# Reworking a nanobody against a YpoC family protein, change by change

The target is a YpoC family protein from Bacillales, and the sequence below may be only one domain of it. Binding effects in this document are computational predictions, and so are the structures: nothing here was measured.

Target sequence: MIAVNKQLISQIAVDDWYAKWDKLSSQIHEAHATRNGQAGQFMLEGIAHFIDFLCKASEIERYDAQQSYELLPLNSGERLAFVQGNPAQYASYRQLDELYKETKKRCARLRI

The site is mostly helical. One stretch of helix runs from Gln38 to Lys56 and offers a greasy strip (Leu44, Ile47, Ala48, Ile51) with charged residues around it, including Glu45, Asp52 and Lys56. A loop beside it carries Glu61, Arg62 and Tyr63. A second patch is formed by Ala81, Gln84 and Gly85, followed by the loop residues Asn86, Pro87 and Ala88.

The binder is a nanobody, numbered sequentially along the chain shown.

Starting nanobody: QVQLQESGGGSVQAGGSLKLSCAASGRTFSDYIIGWFRQAPGQDREFVATILPSGSTFYADSVKGRFTISRDNAKNTGYLQMNSLKPEDTAVYYCAATTLTWSRGSPPKVYWGQGTQVTVSS

In silico complex, binder last:
């Protein structure tokens, strides 16, 4: 299991990270609601931003779907693979949103 | 960093085929998720297909059974084979690449090509 660096998941760091997702998720929700076709491209940005945080906070250069990470919620490898393959699907948006929420909550528990 | 260049677009009659290429330069392609998107005039860019580093492939419902995404990591090139083309497939096709790695000064992000025109006449 790859450990998290607890100094890199401060409330300020996590809140800054999550704020970008709040903005992206609003854009993705609107894209689905209006069927404007933009959901996929915003989802790619959200996925990259999620993996960037994982790599920074775990002090690794590469995400490996077969690797276990202290930072990540249950079954994250399969969940991320689904999202990466189907970025334009509404179900993928919901899954990525759950991964963000669960990871934020997990960071709060790991700080203690 | 990655630079992407699409090629293989052109004009074809309905029922015809085209094969698009997405050539990557800069970094080794094998760790990237490769996607194809398309944008018709006056429309937003829409998802077409993805291929993961594992080789797993995914398609939009509108192209399933007609389009095949593939990759040749040795050539740093992704491909989109488009068969049974319809006038509705007319669009500029964009290659996208998303890295799974973080490098100092080069965080994970999405790279886009410049696009290649596909025109399908009835």
């Amino acid at each position: 299991m790859i450990a998290v660096n607890k100094q890199l998941i401060s409330q300020i760091a996590v809140d800054d990270w999550y704020a970008k997702w709040d903005k992206l998720s609003s854009q993705i929700h609107e894209a689905h609601a209006t069927r404007n076709g933009q959901a996929g491209q915003f989802m790619l940005e959200g996925i990259a931003h999620f993996i960037d945080f994982l790599c920074k906070a775990s002090e690794i250069e590469r995400y490996d779907a077969q690797q276990s990470y202290e930072l990540l919620p249950l079954n994250s490898g399969e969940r991320l693979a689904f999202v990466q393959g189907n970025p334009a699907q509404y179900a993928s948006y919901r899954q990525l949103d759950e991964l963000y929420k669960e990871t934020k909550k997990r960071c709060a528990r790991l700080r203690i | 960093q990655v630079q992407l260049q699409e090629s293989g677009g052109g004009s074809v009659q309905a029922g015809g085929s085209l094969k698009l290429s997405c050539a990557a330069s800069g970094r080794t392609f094998s760790d990237y998720i490769i996607g194809w998107f398309r944008q018709a005039p006056g429309q937003d860019r829409e998802f077409v297909a993805t291929i993961l580093p594992s080789g797993s492939t995914f398609y939009a419902d509108s192209v399933k059974g007609r389009f095949t995404i593939s990759r040749d990591n040795a050539k740093n090139t992704g491909y989109l084979q488009m068969n049974s083309l319809k006038p509705e497939d007319t669009a500029v096709y964009y290659c996208a690449a998303t890295t799974l790695t973080w490098s100092r000064g080069s965080p994970p992000k999405v790279y886009w090509g410049q696009g290649t025109q596909v025109t399908v006449s009835s």

In the starting model, CDR1 placed Asp31 in a salt bridge with the target's Arg62 and Ile33 against Gln84. In CDR2, Thr50 hydrogen-bonded to the backbone of Gly85, Leu52 lay on Gln84, and Phe58 covered Gly85 and Asn86. CDR3 supplied Trp102, which hydrogen-bonded to Asp52 and lay against Cys55 and Lys56, along with Pro108 and Val110 over the first helix. Framework residues Phe37, Asp44, Phe47 and Trp112 filled in the edge. This nanobody was the first template.

## T101H

This design changed one CDR3 residue, Thr101, to histidine. It is predicted to be tolerated, scoring level with the template, which stayed as it was. Thr101 rested against the target's Arg62, and His101 did the same. Elsewhere, Trp102 lost its hydrogen bond to Asp52 and Pro108 its contact with Ala48. The likely reading is that a larger polar ring can also sit beside Arg62, with no clear net gain.

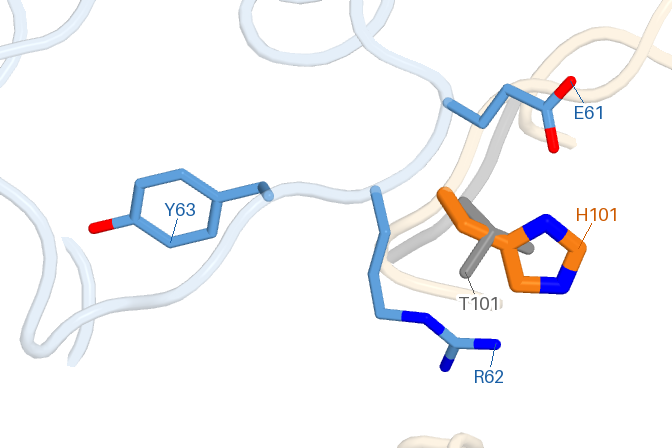
Close-up of T101H, with the old side chain in gray, the new one in orange, and the target's Glu61, Arg62 and Tyr63 in blue. Here and below, any dashes link polar atoms that lie close in one sampled model; the text counts only contacts that most of the models share.

## I33L/T50N/F58K/L100F

Four changes came together here: Ile33 in CDR1, Thr50 and Phe58 in CDR2, and Leu100 in CDR3. The combination is predicted to be severely damaging, so the template was kept. Before the changes, Ile33 lay on Gln84, Thr50 hydrogen-bonded to the backbone of Gly85, Phe58 covered Gly85 and Asn86, and Leu100 made only marginal contact. The model could not settle on a reliable placement for the new version, so its contacts can't be read. Swapping aromatic Phe58 for a charged lysine probably hurt, but no single change can be blamed.

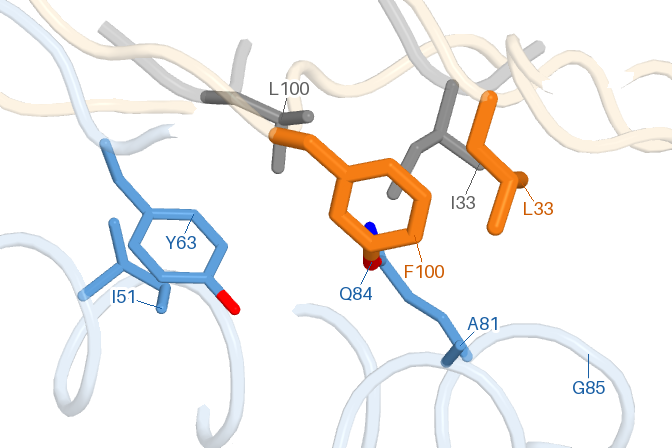
Close-up of L100F and I33L, with the target's Ile51, Tyr63, Ala81, Gln84 and Gly85 drawn.

## T28H

Thr28, in CDR1, became histidine. This design is predicted to bind better than the template and replaced it. The contacts don't say why: neither Thr28 nor His28 held any steady contact with the target. Any benefit would have to be indirect, and the model gives no clue to its route.

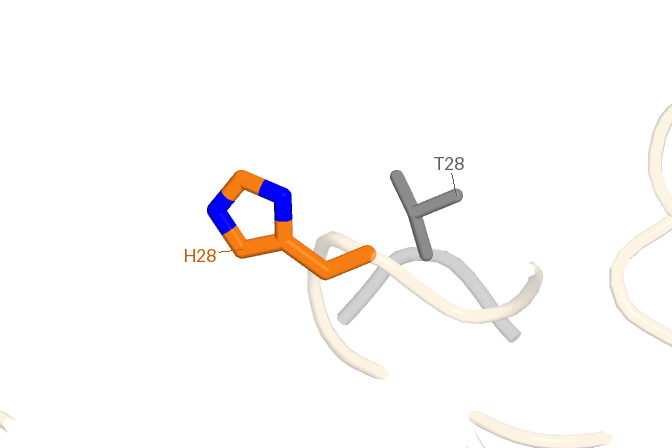
Close-up of T28H, with no target residue close enough to be drawn.

## D31K/W102G

One change reversed a charge in CDR1, and the other removed a large side chain from CDR3. By the model, this design is far less likely to bind, and the template was unchanged. Asp31 had paired with Arg62, while Trp102 had hydrogen-bonded to Asp52 and covered Cys55 and Lys56. No trustworthy pose emerged afterwards. Lysine would be expected to repel Arg62, and glycine has no side chain to cover anything, so either change could have contributed.

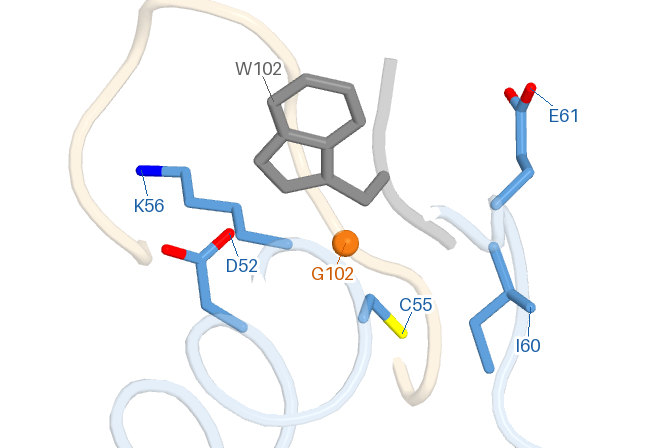
Close-up of W102G, with the target's Asp52, Cys55, Lys56, Ile60 and Glu61 drawn.

## L52V/F58V

Both changes fell in CDR2 and both put in valine. Predicted affinity fell steeply, and the template carried on. Leu52 had been lying on Gln84, and Phe58 on Gly85 and Asn86. The new complex was not modelled with confidence, so the replacement contacts are unknown. Valine is smaller than either original, and lost coverage of this patch is a plausible cause, though the two changes can't be separated.

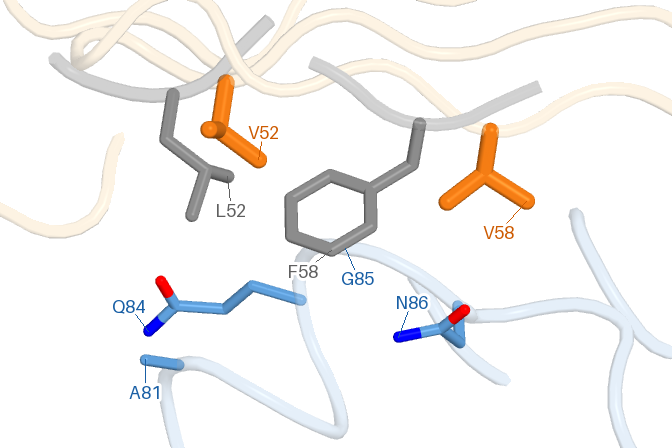
Close-up of L52V and F58V, with the target's Ala81, Gln84, Gly85 and Asn86 drawn.

## F58W/L100H/W102F/V110Y

This design changed Phe58 in CDR2 and Leu100, Trp102 and Val110 in CDR3. It scores far below the template, which was retained. Phe58 had covered Gly85 and Asn86, and Val110 had lain on Leu44 and Glu45. Leu100 had formed a backbone-to-backbone hydrogen bond with Tyr63, and Trp102 had both hydrogen-bonded to Asp52 and packed on its neighbors. The model gave no dependable arrangement for the replacements. Phenylalanine can't make a side-chain hydrogen bond to Asp52, which may be part of the cost, but four simultaneous changes leave the blame open.

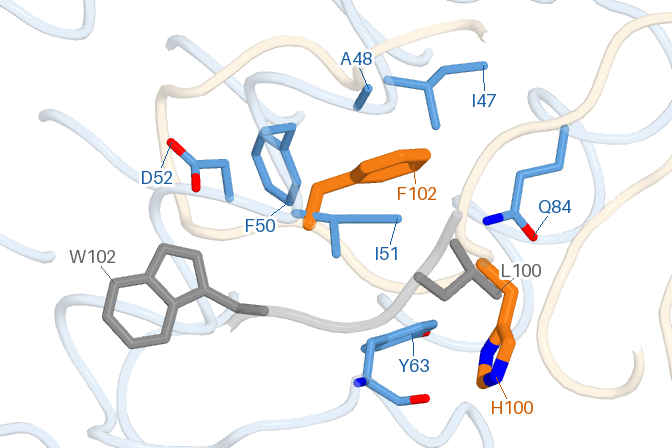
Close-up of W102F and L100H, with the variant laid onto the earlier design's pose and the target's Ile47, Ala48, Phe50, Ile51, Asp52, Tyr63 and Gln84 drawn.

## L100F

Here Leu100, in CDR3, was changed to phenylalanine on its own. The design is predicted to bind worse than the template, so the change was dropped. Curiously, the contact picture improved: Phe100 kept the backbone hydrogen bond with Tyr63 and gained contact with Ile47, Ile51 and Gln84. Those contacts don't explain the drop. The larger ring may carry a cost that a contact list doesn't show.

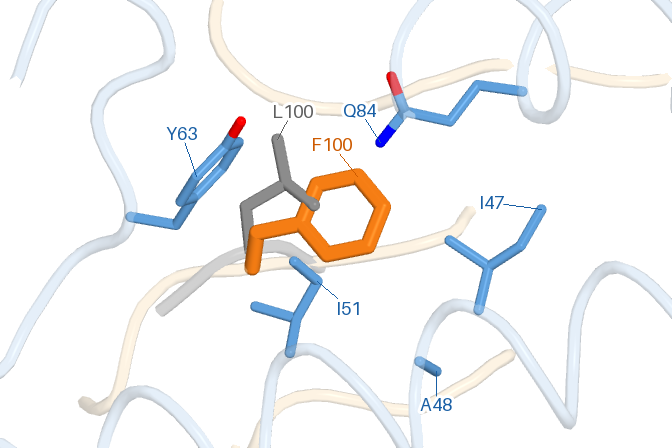
Close-up of L100F, with the target's Ile47, Ala48, Ile51, Tyr63 and Gln84 drawn.

## L52W/A96W

Two tryptophans went in, one for Leu52 in CDR2 and one for Ala96 at the start of CDR3. The pair is predicted to be highly damaging, and the template held its place. Leu52 had rested on Gln84, while Ala96 had only grazed Leu44. With both changed, the model lost confidence in the binding pose. Tryptophan is much larger than either original, so crowding is a reasonable suspicion, at one position or both.

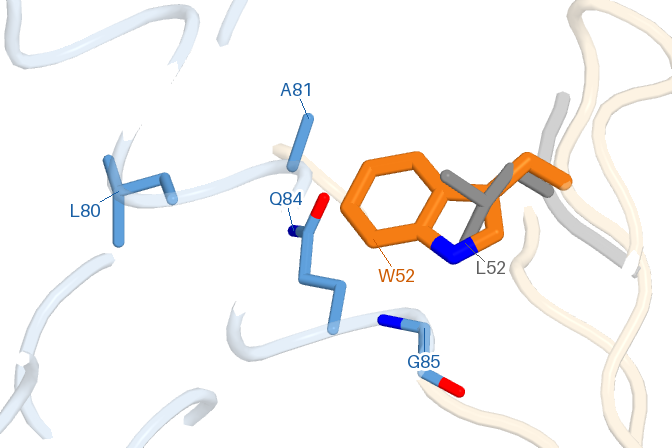
Close-up of L52W, with the variant laid onto the earlier design's pose and the target's Leu80, Ala81, Gln84 and Gly85 drawn.

## T50I

Thr50, in CDR2, was changed to isoleucine with nothing else altered. By the model, this design is much less likely to bind, and the template stood. Thr50's side chain had hydrogen-bonded to the backbone of Gly85. Isoleucine is of similar size but has no polar group on its side chain, so it can't replace that bond. This is the likeliest reason for the loss, although the new pose was too uncertain to confirm it.

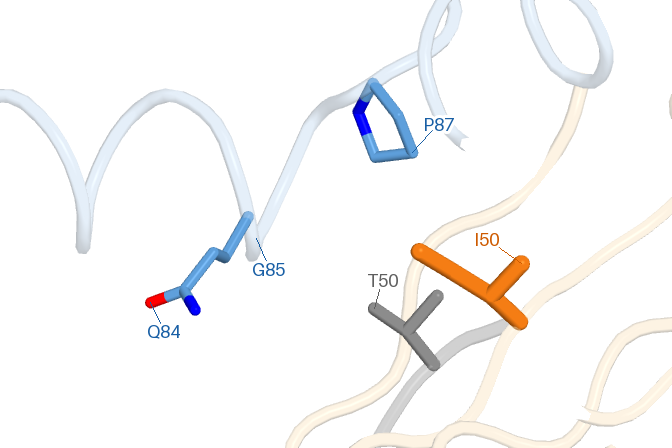
Close-up of T50I, with the target's Gln84, Gly85 and Pro87 drawn.

## I33V/T98L/W102Y/K109R

This design changed Ile33 in CDR1 and Thr98, Trp102 and Lys109 in CDR3. Predicted affinity rose by a large margin, and all four changes entered the template. Val33 kept the contact with Gln84. Leu98 lay on Ile47 and Ala48, where Thr98 had made only faint contact with Leu44 and Ala48. Tyr102 kept its predecessor's hydrogen bonds and packing and added contact with Glu61, while Leu100 gained contact with Tyr63. Arg109, like Lys109, only brushed Ala48. Greasy leucine against a greasy part of the helix is a likely contributor, but the gain belongs to the set.

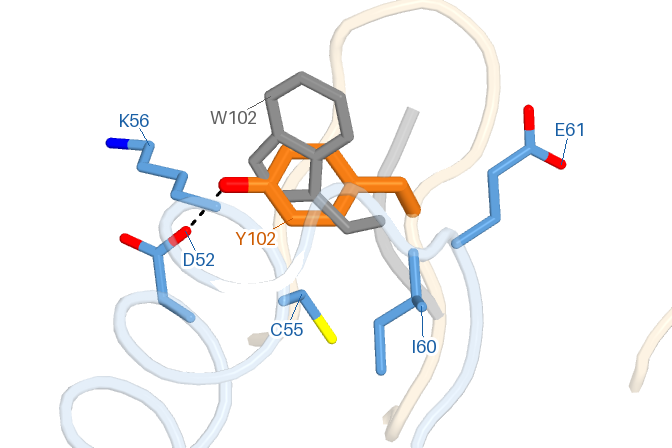
Close-up of W102Y, with the target's Asp52, Cys55, Lys56, Ile60 and Glu61 drawn.

## H28T/V33I/T101V/S103R

Two of these changes, H28T and V33I in CDR1, restored starting residues; the other two, T101V and S103R, were new to CDR3. Together they are predicted to be strongly damaging, and the template was left alone. Ile33 still lay on Gln84, and positions 28 and 103 had no steady target contact before or after. Val101 had only a weak hold on Glu61 and Arg62, where Thr101 had rested firmly on Arg62, and Leu100 lost Tyr63. Replacing a polar residue with a greasy one beside Arg62 may have hurt, but these modest losses don't fully account for so large a drop.

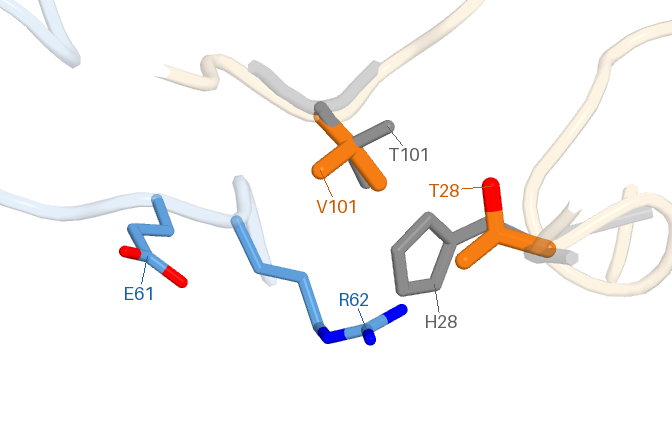
Close-up of T101V and H28T, with the target's Glu61 and Arg62 drawn.

## H28Q/V110I

His28 in CDR1 became glutamine, and Val110 in CDR3 became isoleucine. The design scores below the template, which was kept. Position 28 touched nothing steadily in either version, and Ile110 lay on Leu44 just as Val110 had. The contacts therefore offer no explanation, and the result doesn't show which change was responsible.

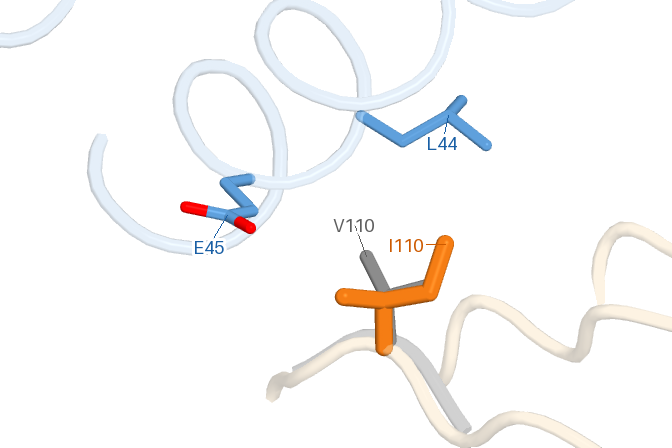
Close-up of V110I, with the target's Leu44 and Glu45 drawn.

## Y102D

A single CDR3 change put aspartate in place of Tyr102. It is predicted to be damaging, and the template remained. Tyr102 had hydrogen-bonded to Asp52 and lain on Cys55, Lys56 and Glu61. Asp102 kept only the backbone hydrogen bond with Glu61, and Leu100 lost Tyr63 as well. Aspartate is small and negative, and it was placed near the target's own acids, Asp52 and Glu61, so lost packing and charge repulsion probably both counted.

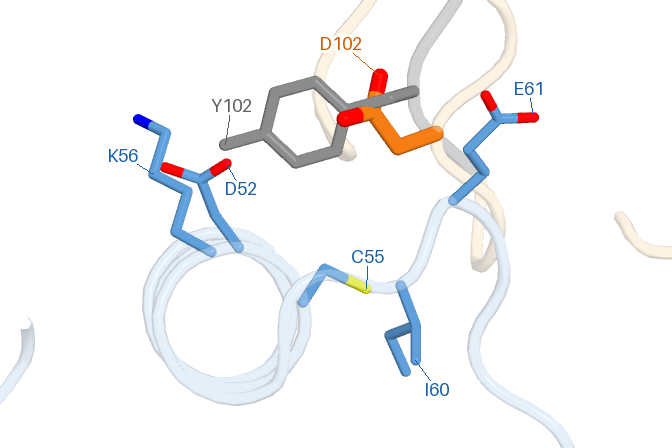
Close-up of Y102D, with the target's Asp52, Cys55, Lys56, Ile60 and Glu61 drawn.

## L52I/T101H

Leu52 in CDR2 became isoleucine, and Thr101 in CDR3 became histidine. This design is predicted to bind better, and it became the template. Both new residues kept their predecessors' contacts: Ile52 on Ala81 and Gln84, His101 on Arg62. Leu100 gained Ile51, and Val110 gained Glu45. T101H had come out level when tried alone on the starting nanobody, which hints that L52I mattered, but the background had changed since then, so the credit stays shared.

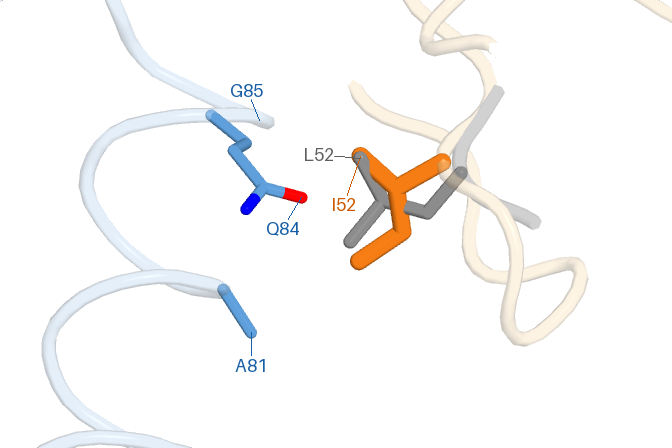
Close-up of L52I, with the target's Ala81, Gln84 and Gly85 drawn.

## D31L/T50I/F58Y/V110A

This design altered Asp31 in CDR1, Thr50 and Phe58 in CDR2, and Val110 in CDR3. It is predicted to bind worse than the template, which stayed in place. Leu31 still touched Arg62 but gave up the salt bridge. Ile50 lay on Gly85 and Pro87 without Thr50's hydrogen bond, Tyr58 matched Phe58's contacts, and Ala110 lost Glu45. Some contacts appeared elsewhere, including Pro108 on Ala48. The loss of two polar interactions is a fair explanation, though not one the model can isolate.

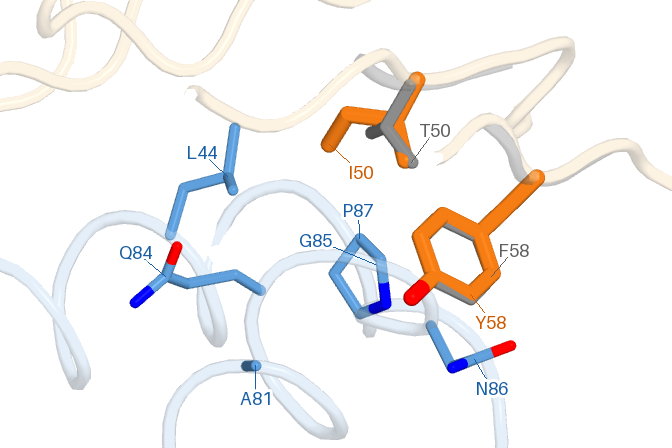
Close-up of T50I and F58Y, with the target's Leu44, Ala81, Gln84, Gly85, Asn86 and Pro87 drawn.

## D31T/Y102L

Asp31 in CDR1 became threonine, and Tyr102 in CDR3 became leucine. The pair is predicted to be tolerated, roughly matching the template, which was not replaced. Thr31 barely reached Arg62, and the salt bridge was gone. Leu102 lost the hydrogen bond to Asp52 but still covered Cys55 and Lys56, gained Glu61 and kept the backbone bond there. Preserved greasy coverage may have offset the polar losses.

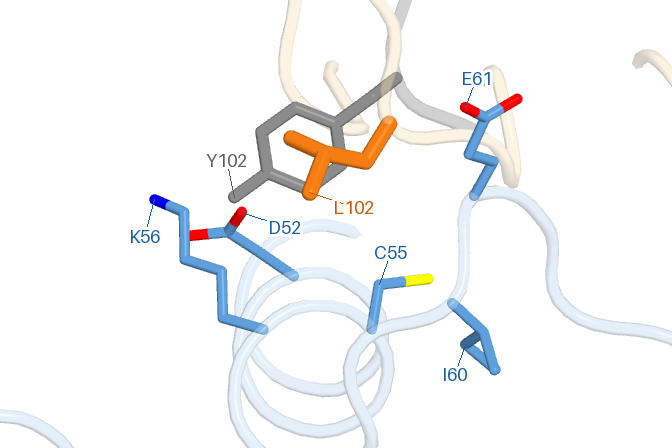
Close-up of Y102L, with the target's Asp52, Cys55, Lys56, Ile60 and Glu61 drawn.

## I52A/P108E

Ile52 in CDR2 was cut back to alanine, and Pro108 in CDR3 became glutamate. Predicted affinity fell sharply, leaving the template as it was. Ile52 had lain on Ala81 and Gln84, while Ala52 only skimmed Gly85. Pro108 had lain on Ile51 and Asp52, but Glu108 held nothing steadily. Alanine is too small to fill Ile52's place, and a negative glutamate is a poor match for Asp52. Either could explain the fall.

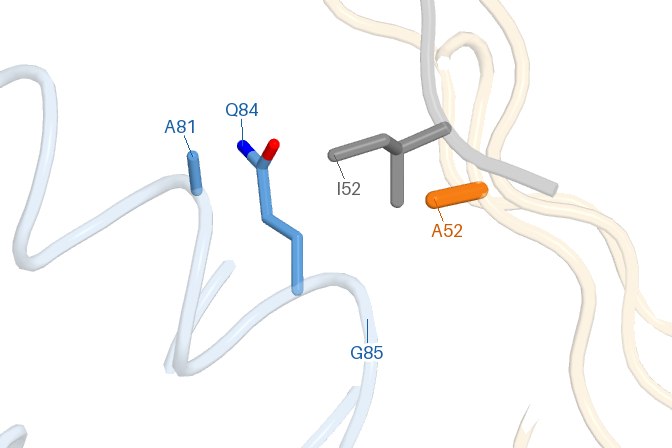
Close-up of I52A, with the target's Ala81, Gln84 and Gly85 drawn.

## The best design overall

The L52I/T101H design was the best overall. Relative to the starting nanobody it carries T28H, I33V, L52I, T98L, T101H, W102Y and K109R. It is predicted to bind far better than the start, and its interface is modelled with confidence.

Final nanobody: QVQLQESGGGSVQAGGSLKLSCAASGRHFSDYVIGWFRQAPGQDREFVATIIPSGSTFYADSVKGRFTISRDNAKNTGYLQMNSLKPEDTAVYYCAALTLHYSRGSPPRVYWGQGTQVTVSS

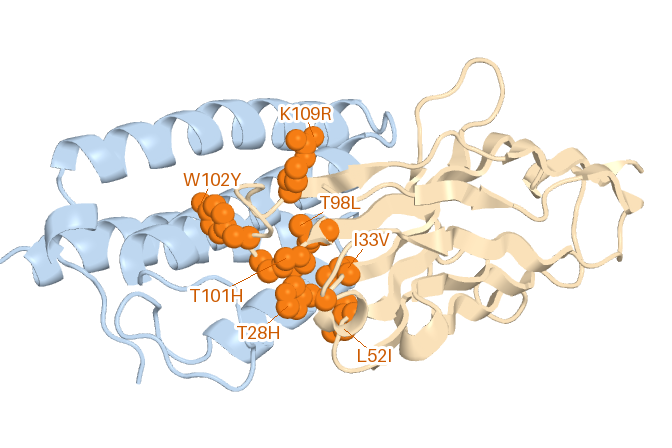
The whole final complex, with the target in pale blue, the binder in pale orange, and the side chains that differ from the start as orange spheres.

## What this target wants from a binder

The predictions favor a CDR2 that fits the Gln84 to Asn86 patch closely. Position 50 wants a small side chain that can hydrogen-bond to Gly85's backbone: threonine did this, and isoleucine alone was strongly damaging. Position 52 favors a mid-sized greasy residue, leucine or isoleucine; valine, alanine and tryptophan all appeared in failing designs, though always with another change. Phe58 is best kept, since every design that replaced it scored lower, again never in isolation.

In CDR3, position 102 favors a side chain broad enough to cover Cys55 and Lys56. Tryptophan and tyrosine also hydrogen-bond to Asp52, and leucine was tolerated alongside D31T, so that bond may be helpful rather than essential. Aspartate is one to avoid. Leucine looks right at 98, over Ile47 and Ala48, and at 100, where phenylalanine alone lowered the prediction despite extra contacts. Pro108 and Val110 are safest unchanged, on evidence from combined changes only. Beside Arg62, position 101 accepts threonine or histidine.

In CDR1, valine or isoleucine at 33 keeps the contact with Gln84. Asp31 pairs sensibly with Arg62, but its salt bridge may be dispensable, and a positive charge there is a poor bet. His28 helped without touching the target, a reminder that contacts don't explain every prediction.

The broad cautions are to avoid adding negative charge near Asp52 and Glu61, trimming the greasy side chains that cover the helices, and assuming that a larger side chain will bind better because it touches more.